# Substitutions in a minibinder against a bacterial AbiV family protein

The binder, an 86-residue minibinder, covers a surface of helices and loops on a bacterial AbiV family abortive infection protein. This surface combines an acidic patch, a loop with exposed backbone and a neighboring, largely nonpolar region.

Target sequence: MDVFEFILGMARTDENLIRSAEELDKAIDHIVSLIQDACTLYFAAGYPSSAFLSITACEEVVKAHIGSFTDGKHPEKEGRNVFRDHKTKHAMAALPTVPMGQRLEDVLGKEELRRVMNMAQNAGFVQARENALYFQREKGSLVIPSEKIDKKLARSLALFAIEVFDDALVGMTNHSYEMGNITDALFEQIKNT

Starting binder sequence: MSEEELVELDLEDYLVSYVVSDDPDPPDGVIGILIVRYEDEDGEPRELDFEVVRRHGKLRVKPPPDYPDDPDAELYDALTEFARSL

Modelled complex:
Amino acid sequence: MDVFEFILGMARTDENLIRSAEELDKAIDHIVSLIQDACTLYFAAGYPSSAFLSITACEEVVKAHIGSFTDGKHPEKEGRNVFRDHKTKHAMAALPTVPMGQRLEDVLGKEELRRVMNMAQNAGFVQARENALYFQREKGSLVIPSEKIDKKLARSLALFAIEVFDDALVGMTNHSYEMGNITDALFEQIKNT
Amino acid sequence: MSEEELVELDLEDYLVSYVVSDDPDPPDGVIGILIVRYEDEDGEPRELDFEVVRRHGKLRVKPPPDYPDDPDAELYDALTEFARSL
Repeated sequence: MDVFEFILGMARTDENLIRSAEELDKAIDHIVSLIQDACTLYFAAGYPSSAFLSITACEEVVKAHIGSFTDGKHPEKEGRNVFRDHKTKHAMAALPTVPMGQRLEDVLGKEELRRVMNMAQNAGFVQARENALYFQREKGSLVIPSEKIDKKLARSLALFAIEVFDDALVGMTNHSYEMGNITDALFEQIKNT
Repeated sequence: MSEEELVELDLEDYLVSYVVSDDPDPPDGVIGILIVRYEDEDGEPRELDFEVVRRHGKLRVKPPPDYPDDPDAELYDALTEFARSL
């Protein structure tokens, strides 16, 4: 499933609606907790689990961002298509296709950044999550997640999740700006490894 | 002295102006202020001052401390789009 189809699917439901700053801040606290846990697992050398939580954090950022622009008006109005197009544009801005800041590129380099962005865009979140969780038989051999997800990939995905959170959600509320200080500190800790 | 300039946004309830920072080395990356004026439900004039900041290589807006508990996502989006165009 490509990123665009994922975003459109999320925009079609009211289940993700964020109705207030309080609800958005609650979602932000959840996302920051996922990022903190991913970093903790990374430092403990739990690279597949760290990668899984990093990917999950990215998905939750997209949900919170889309949900903030899906107010309660759209189920009953002809403007639903207009709101969907608007929500699609903001959800695209929340994804790492274009607006990645210099910070992530400076740390990962262009080649690694391209690899991570290709994973986010082309494989979707489903394949990477399965690789992080399940053993599978491949070409006659049993392959486990630690054979597919190494330190380098886990580091890249943790940094990527922090940047996605910062780009999409930091600034939407005063609380989100405070949480950005926490994730900035985590970014610095991870990048030095 | 920077002067206040009107900003054309498609927002019926808000009058928005922009003031460029005079500071050649702005603290915390602040390059200007978006001043949002409106009338609340009681008809009282209100003003919200959003800082335009450079954060991690991108321009974005920072809400003021008195930003309401039920933020206007359309206002925030319009301000952010303007800031990104700077």

In the starting design, binder residues R55, H56, K58 and R60 face the acidic patch of target D166, D167 and D184. Binder P63 lies along the target loop around G171, while binder P71, A73, Y76 and D77 cover the region around target A21, F69 and M172.

All structures and binding changes are computational predictions, unconfirmed by measurement. Each candidate carries one binder substitution and is compared with the incumbent, the best design so far.

## 1. K to E at position 62

The call for K to E at position 62 is that predicted binding is down. The lysine rests against target Y177, but the variant cannot be placed reliably, so its contacts are unknown. A negative charge may be unwelcome near the acidic patch. The starting design remains the incumbent.

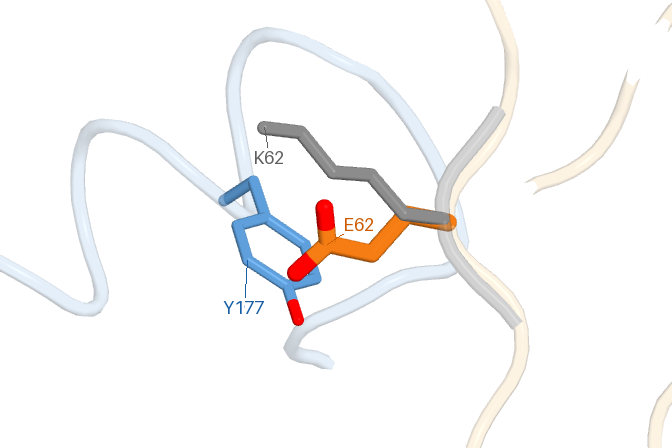
K to E at position 62 near target Y177, with the variant laid onto the earlier pose, the old side chain gray, the new one orange and the target residue blue. These views use one predicted model apiece and draw its polar contacts as dashes; the text goes by what most predictions agree on, which may be fewer bonds.

## 2. R to P at position 60

R to P at position 60 is predicted to reduce affinity. The arginine forms a salt bridge with target D166, hydrogen-bonds to the backbone of D166 and V170, and touches D167. No dependable pose emerges for the variant. Proline cannot supply these polar interactions and may also distort the binder strand, so R60 stays.

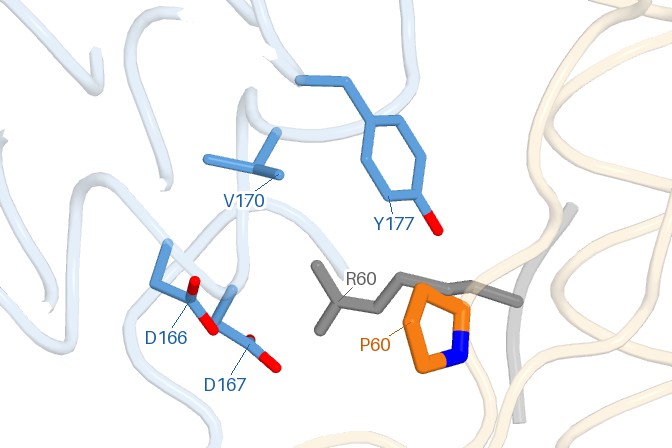
R to P at position 60, with target D166, D167, V170 and Y177.

## 3. R to H at position 55

With R to H at position 55, modelled binding is essentially unchanged. The arginine's contacts, including salt bridges to target D166 and D184, give way to a hydrogen bond with D166. The binder shifts, losing contacts at target N174 and gaining others at G171, M172 and A21, which may compensate. The incumbent stands.

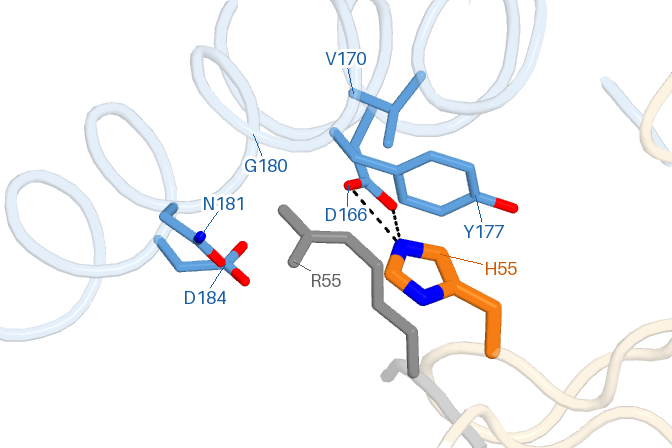
R to H at position 55, with target residues including D166, V170, G180 and D184.

## 4. P to S at position 65

For P to S at position 65, predicted binding is flat. Both residues only graze target N174, so little changes at the interface. The serine is not carried forward.

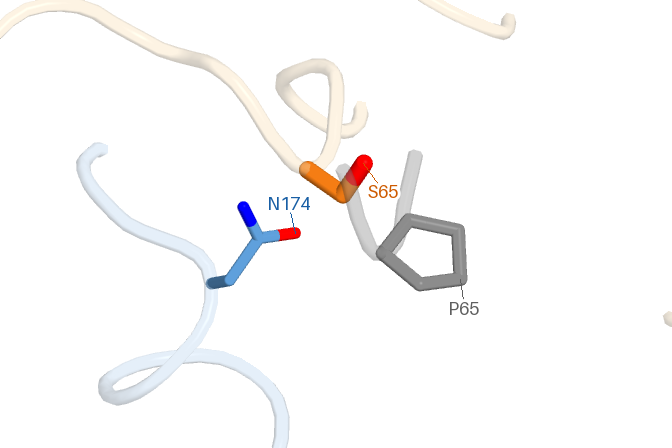
P to S at position 65, with target N174.

## 5. P to K at position 63

P to K at position 63 is computed to be affinity-neutral. The proline lies against target G171, T173 and N174, whereas the lysine meets M172 and T173. Binder P64 loses its backbone hydrogen bond to target N174, and binder D77 gains a hydrogen bond to target H65. The exchanges appear to balance, and the incumbent stays.

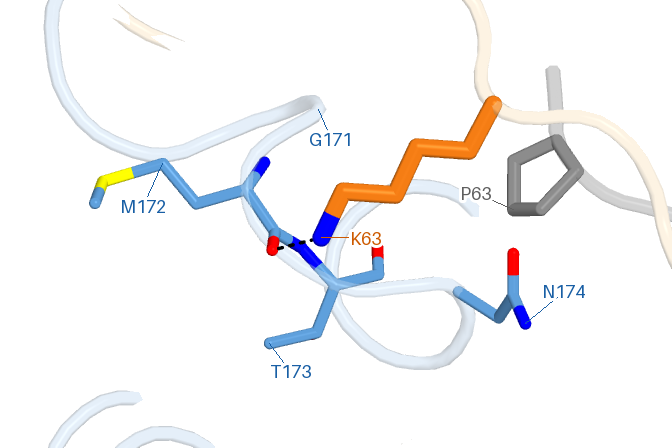
P to K at position 63, with target G171, M172, T173 and N174.

## 6. P to F at position 71

With P to F at position 71, predicted binding is improved. The proline sits against target S20 and A21, while the phenylalanine keeps A21 and reaches M172. Its larger aromatic ring probably buries more of the nonpolar surface offered by the alanine and methionine. This candidate becomes the incumbent.

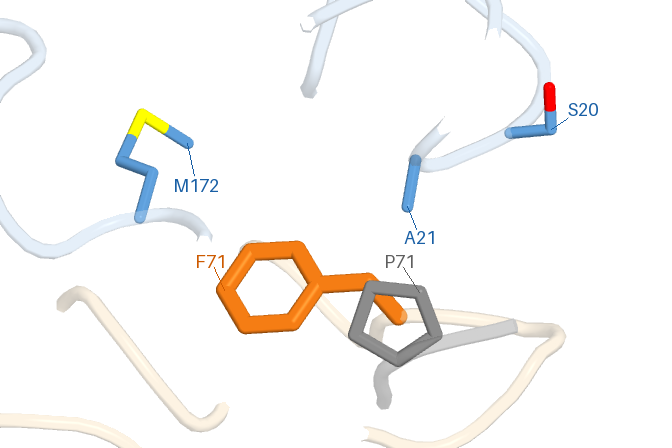
P to F at position 71, with target S20, A21 and M172.

## 7. F to R at position 71

For F to R at position 71, computed binding is down. The arginine touches target S20 and A21 and hydrogen-bonds to S68, but gives up M172. Elsewhere, hydrogen bonds rearrange and binder P63 comes away from target G171 and N174. The new polar contacts seem a poor exchange for burying an aromatic ring, and F71 is retained.

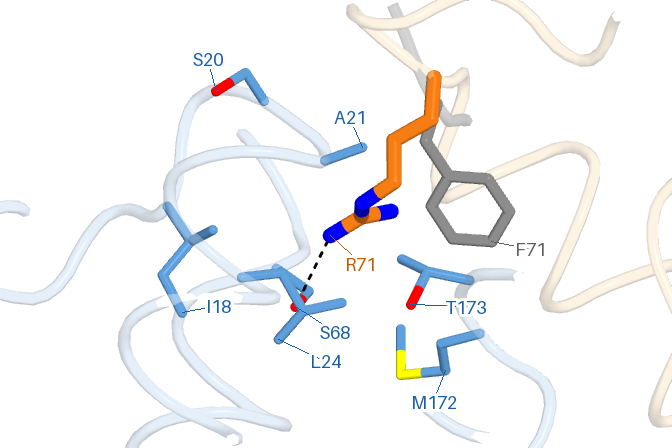
F to R at position 71, with target residues including S20, A21, S68 and M172.

## 8. V to M at position 61

V to M at position 61 is neutral for predicted affinity. The valine only brushes target G171, and the longer methionine adds just a glancing contact with Y177. Polar contacts around the acidic patch reshuffle without apparent net benefit. The incumbent keeps V61.

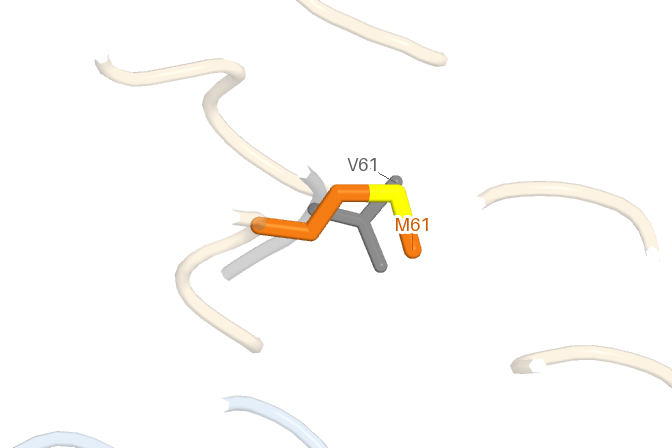
V to M at position 61, with no target residue close enough to be drawn.

## 9. P to G at position 68

With P to G at position 68, modelled binding is improved. The proline has no consistent target contact, and the glycine only skims target A21, so direct contact explains little. Binder F71, however, gains contact with target T173. Removing the rigid proline may let the binder loop settle more favorably. This candidate, carrying G68 and F71, becomes the incumbent.

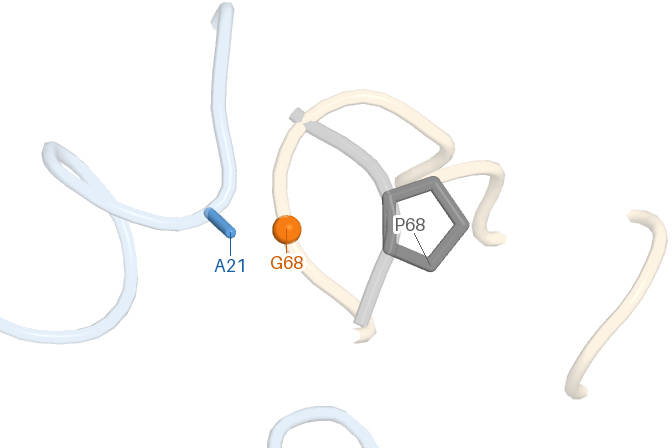
P to G at position 68, with target A21.

## 10. R to P at position 60

For R to P at position 60, now made in the updated incumbent, predicted binding is sharply down. The salt bridge to target D166 and the hydrogen bonds to the D166 and V170 backbone disappear, leaving a proline that scarcely reaches V170. Binder K58 picks up salt bridges to target E163 and D166, but binder P63 loses target G171 and binder F71 loses target M172. The disruption thus appears to spread beyond the substituted strand, and R60 is kept.

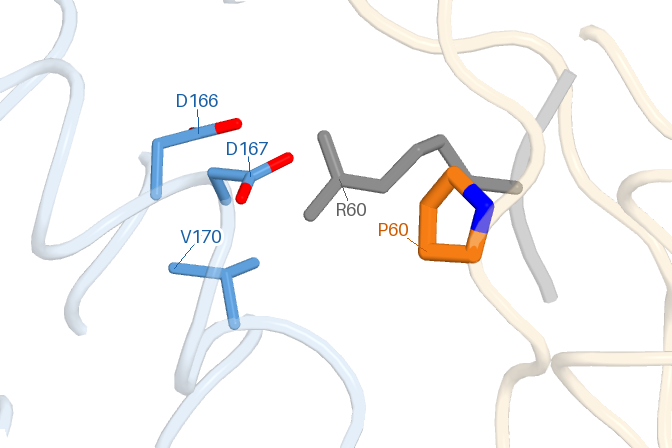
R to P at position 60, with target D166, D167 and V170.

## 11. Y to S at position 67

Y to S at position 67 is expected to reduce affinity. The tyrosine makes only marginal contact with target M172 and N174. The serine forms a hydrogen bond to N174, but binder F71 loses target T173. The tyrosine may support the shape of the binder loop in a way that a small polar residue cannot. Y67 stays.

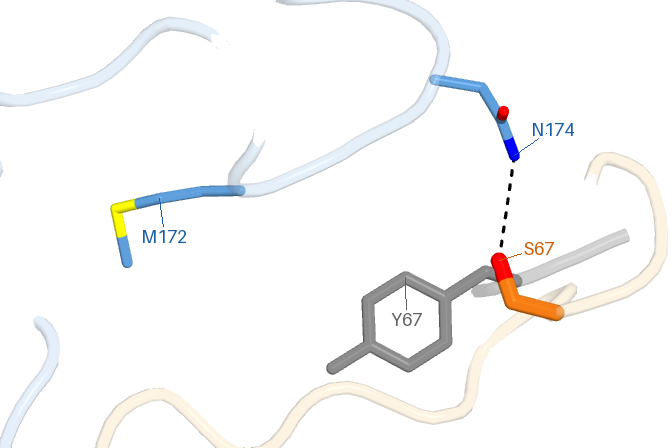
Y to S at position 67, with target M172 and N174.

## 12. G to N at position 68

With G to N at position 68, computed binding is about the same. The asparagine sits more fully against target A21, and a backbone hydrogen bond to target N174 passes from binder P65 to P63. This tolerance suggests that the earlier gain comes from removing proline more than from glycine itself. The incumbent keeps G68.

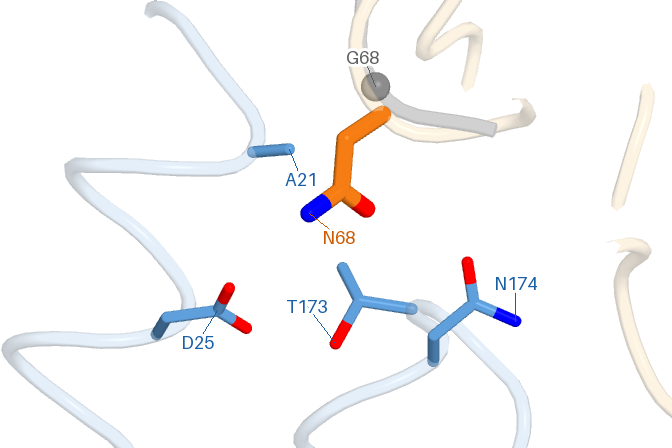
G to N at position 68, with target A21, D25, T173 and N174.

## 13. A to L at position 73

The call for A to L at position 73 is that predicted binding is down. The leucine keeps the alanine's contacts with target S68 and F69 and extends to M172. Meanwhile, binder F71 loses M172, binder P63 loses target G171, and binder R60 loses its hydrogen bond to the target V170 backbone. The added bulk on this binder helix probably crowds out better contacts. A73 is retained.

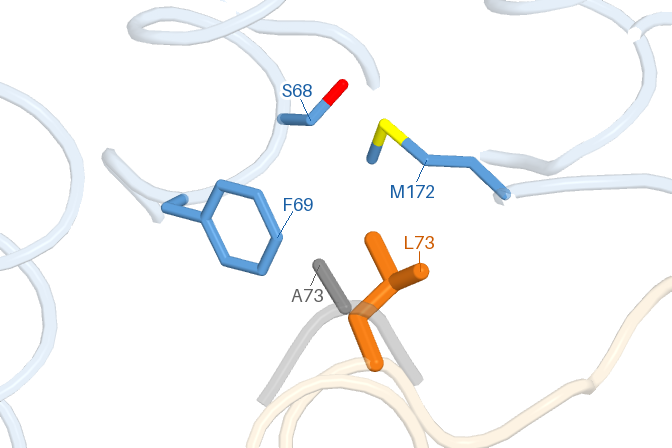
A to L at position 73, with target S68, F69 and M172.

## 14. V to E at position 16

V to E at position 16 is modelled as affinity-reducing. Neither residue makes lasting contact with the target, so local contacts do not explain the result. The pose shifts, with binder V61 gaining a backbone hydrogen bond to target Y177 and binder P63 losing target G171. Replacing a strand-favoring valine with a charged residue may disturb the binder's own fold. The incumbent stands.

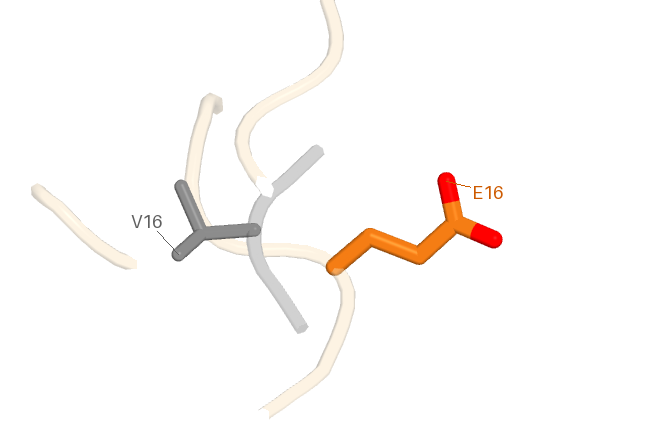
V to E at position 16, with no target residue near enough to be shown.

## 15. H to D at position 56

With H to D at position 56, predicted binding is essentially unchanged. The histidine's hydrogen bonds to target R103 and D184 are lost, and the aspartate lies near the similarly charged target E188. As the pose shifts, binder R55 and R60 also give up some polar contacts. New salt bridges from binder K58 to target E163 and D166 may offset these losses. H56 stays.

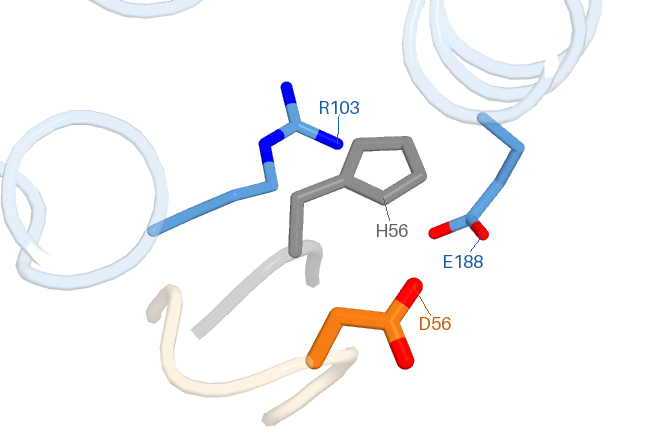
H to D at position 56, with target R103 and E188 and the old binder laid onto the new pose.

## 16. P to A at position 63

For P to A at position 63, computed binding is up. The alanine keeps the proline's contact with target T173 and forms a backbone-to-backbone hydrogen bond with G171. Unlike proline, alanine has a backbone NH to donate, which plausibly explains the gain. Lysine also has one but shows neither this bond nor a benefit in candidate 5, so a small side chain, or the substitutions adopted since, may matter too.

Binder V53, R55 and P65 gain contacts with target Y177, G180 and N174, respectively. Binder P64 and P65 lose their backbone hydrogen bonds to N174, and binder K58 leaves target G101. This candidate becomes the incumbent.

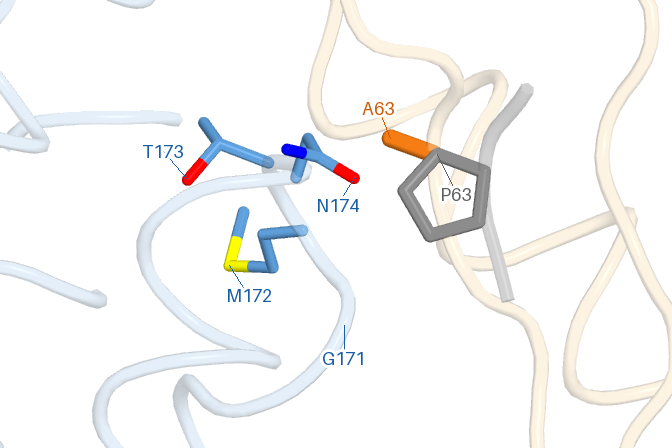
P to A at position 63, with target G171, M172, T173 and N174.

## Final design and interface preferences

Candidate 16 is the best design overall. It carries P to A at position 63, P to G at position 68 and P to F at position 71. Its predicted binding is far better than that of the starting design, and its interface is modelled with confidence.

Final binder sequence: MSEEELVELDLEDYLVSYVVSDDPDPPDGVIGILIVRYEDEDGEPRELDFEVVRRHGKLRVKAPPDYGDDFDAELYDALTEFARSL

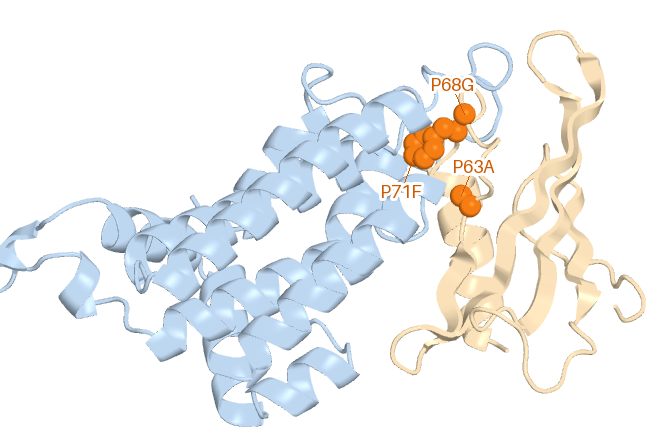
The whole final complex, with the target pale blue, the binder pale orange and the side chains that differ from the start as orange spheres.

At the nonpolar region, the predictions favor an aromatic residue at binder position 71, where phenylalanine finally contacts target S20, A21, L24, S68 and M172. They favor a small neighbor at position 73. Binder Y76, against target G171 and M172, and binder D77, against target F69 and H90, extend this part of the interface, although neither is varied. In the binder loop, the preference is for alanine at position 63, paired with the target G171 backbone, tyrosine over serine at 67, and glycine or asparagine at 68.

At the acidic patch, the predictions favor keeping binder R60, which engages both target D166 and the nearby backbone. Only proline is tried there, so the value of the charge cannot be separated from that of an intact strand. Binder positions 55 and 56 are more forgiving of the substitutions tried.

The binder features that the predictions disfavor are proline at positions 60, 63, 68 and 71, glutamate at 16 or 62, arginine in place of the ring at 71, and a residue as bulky as leucine at 73.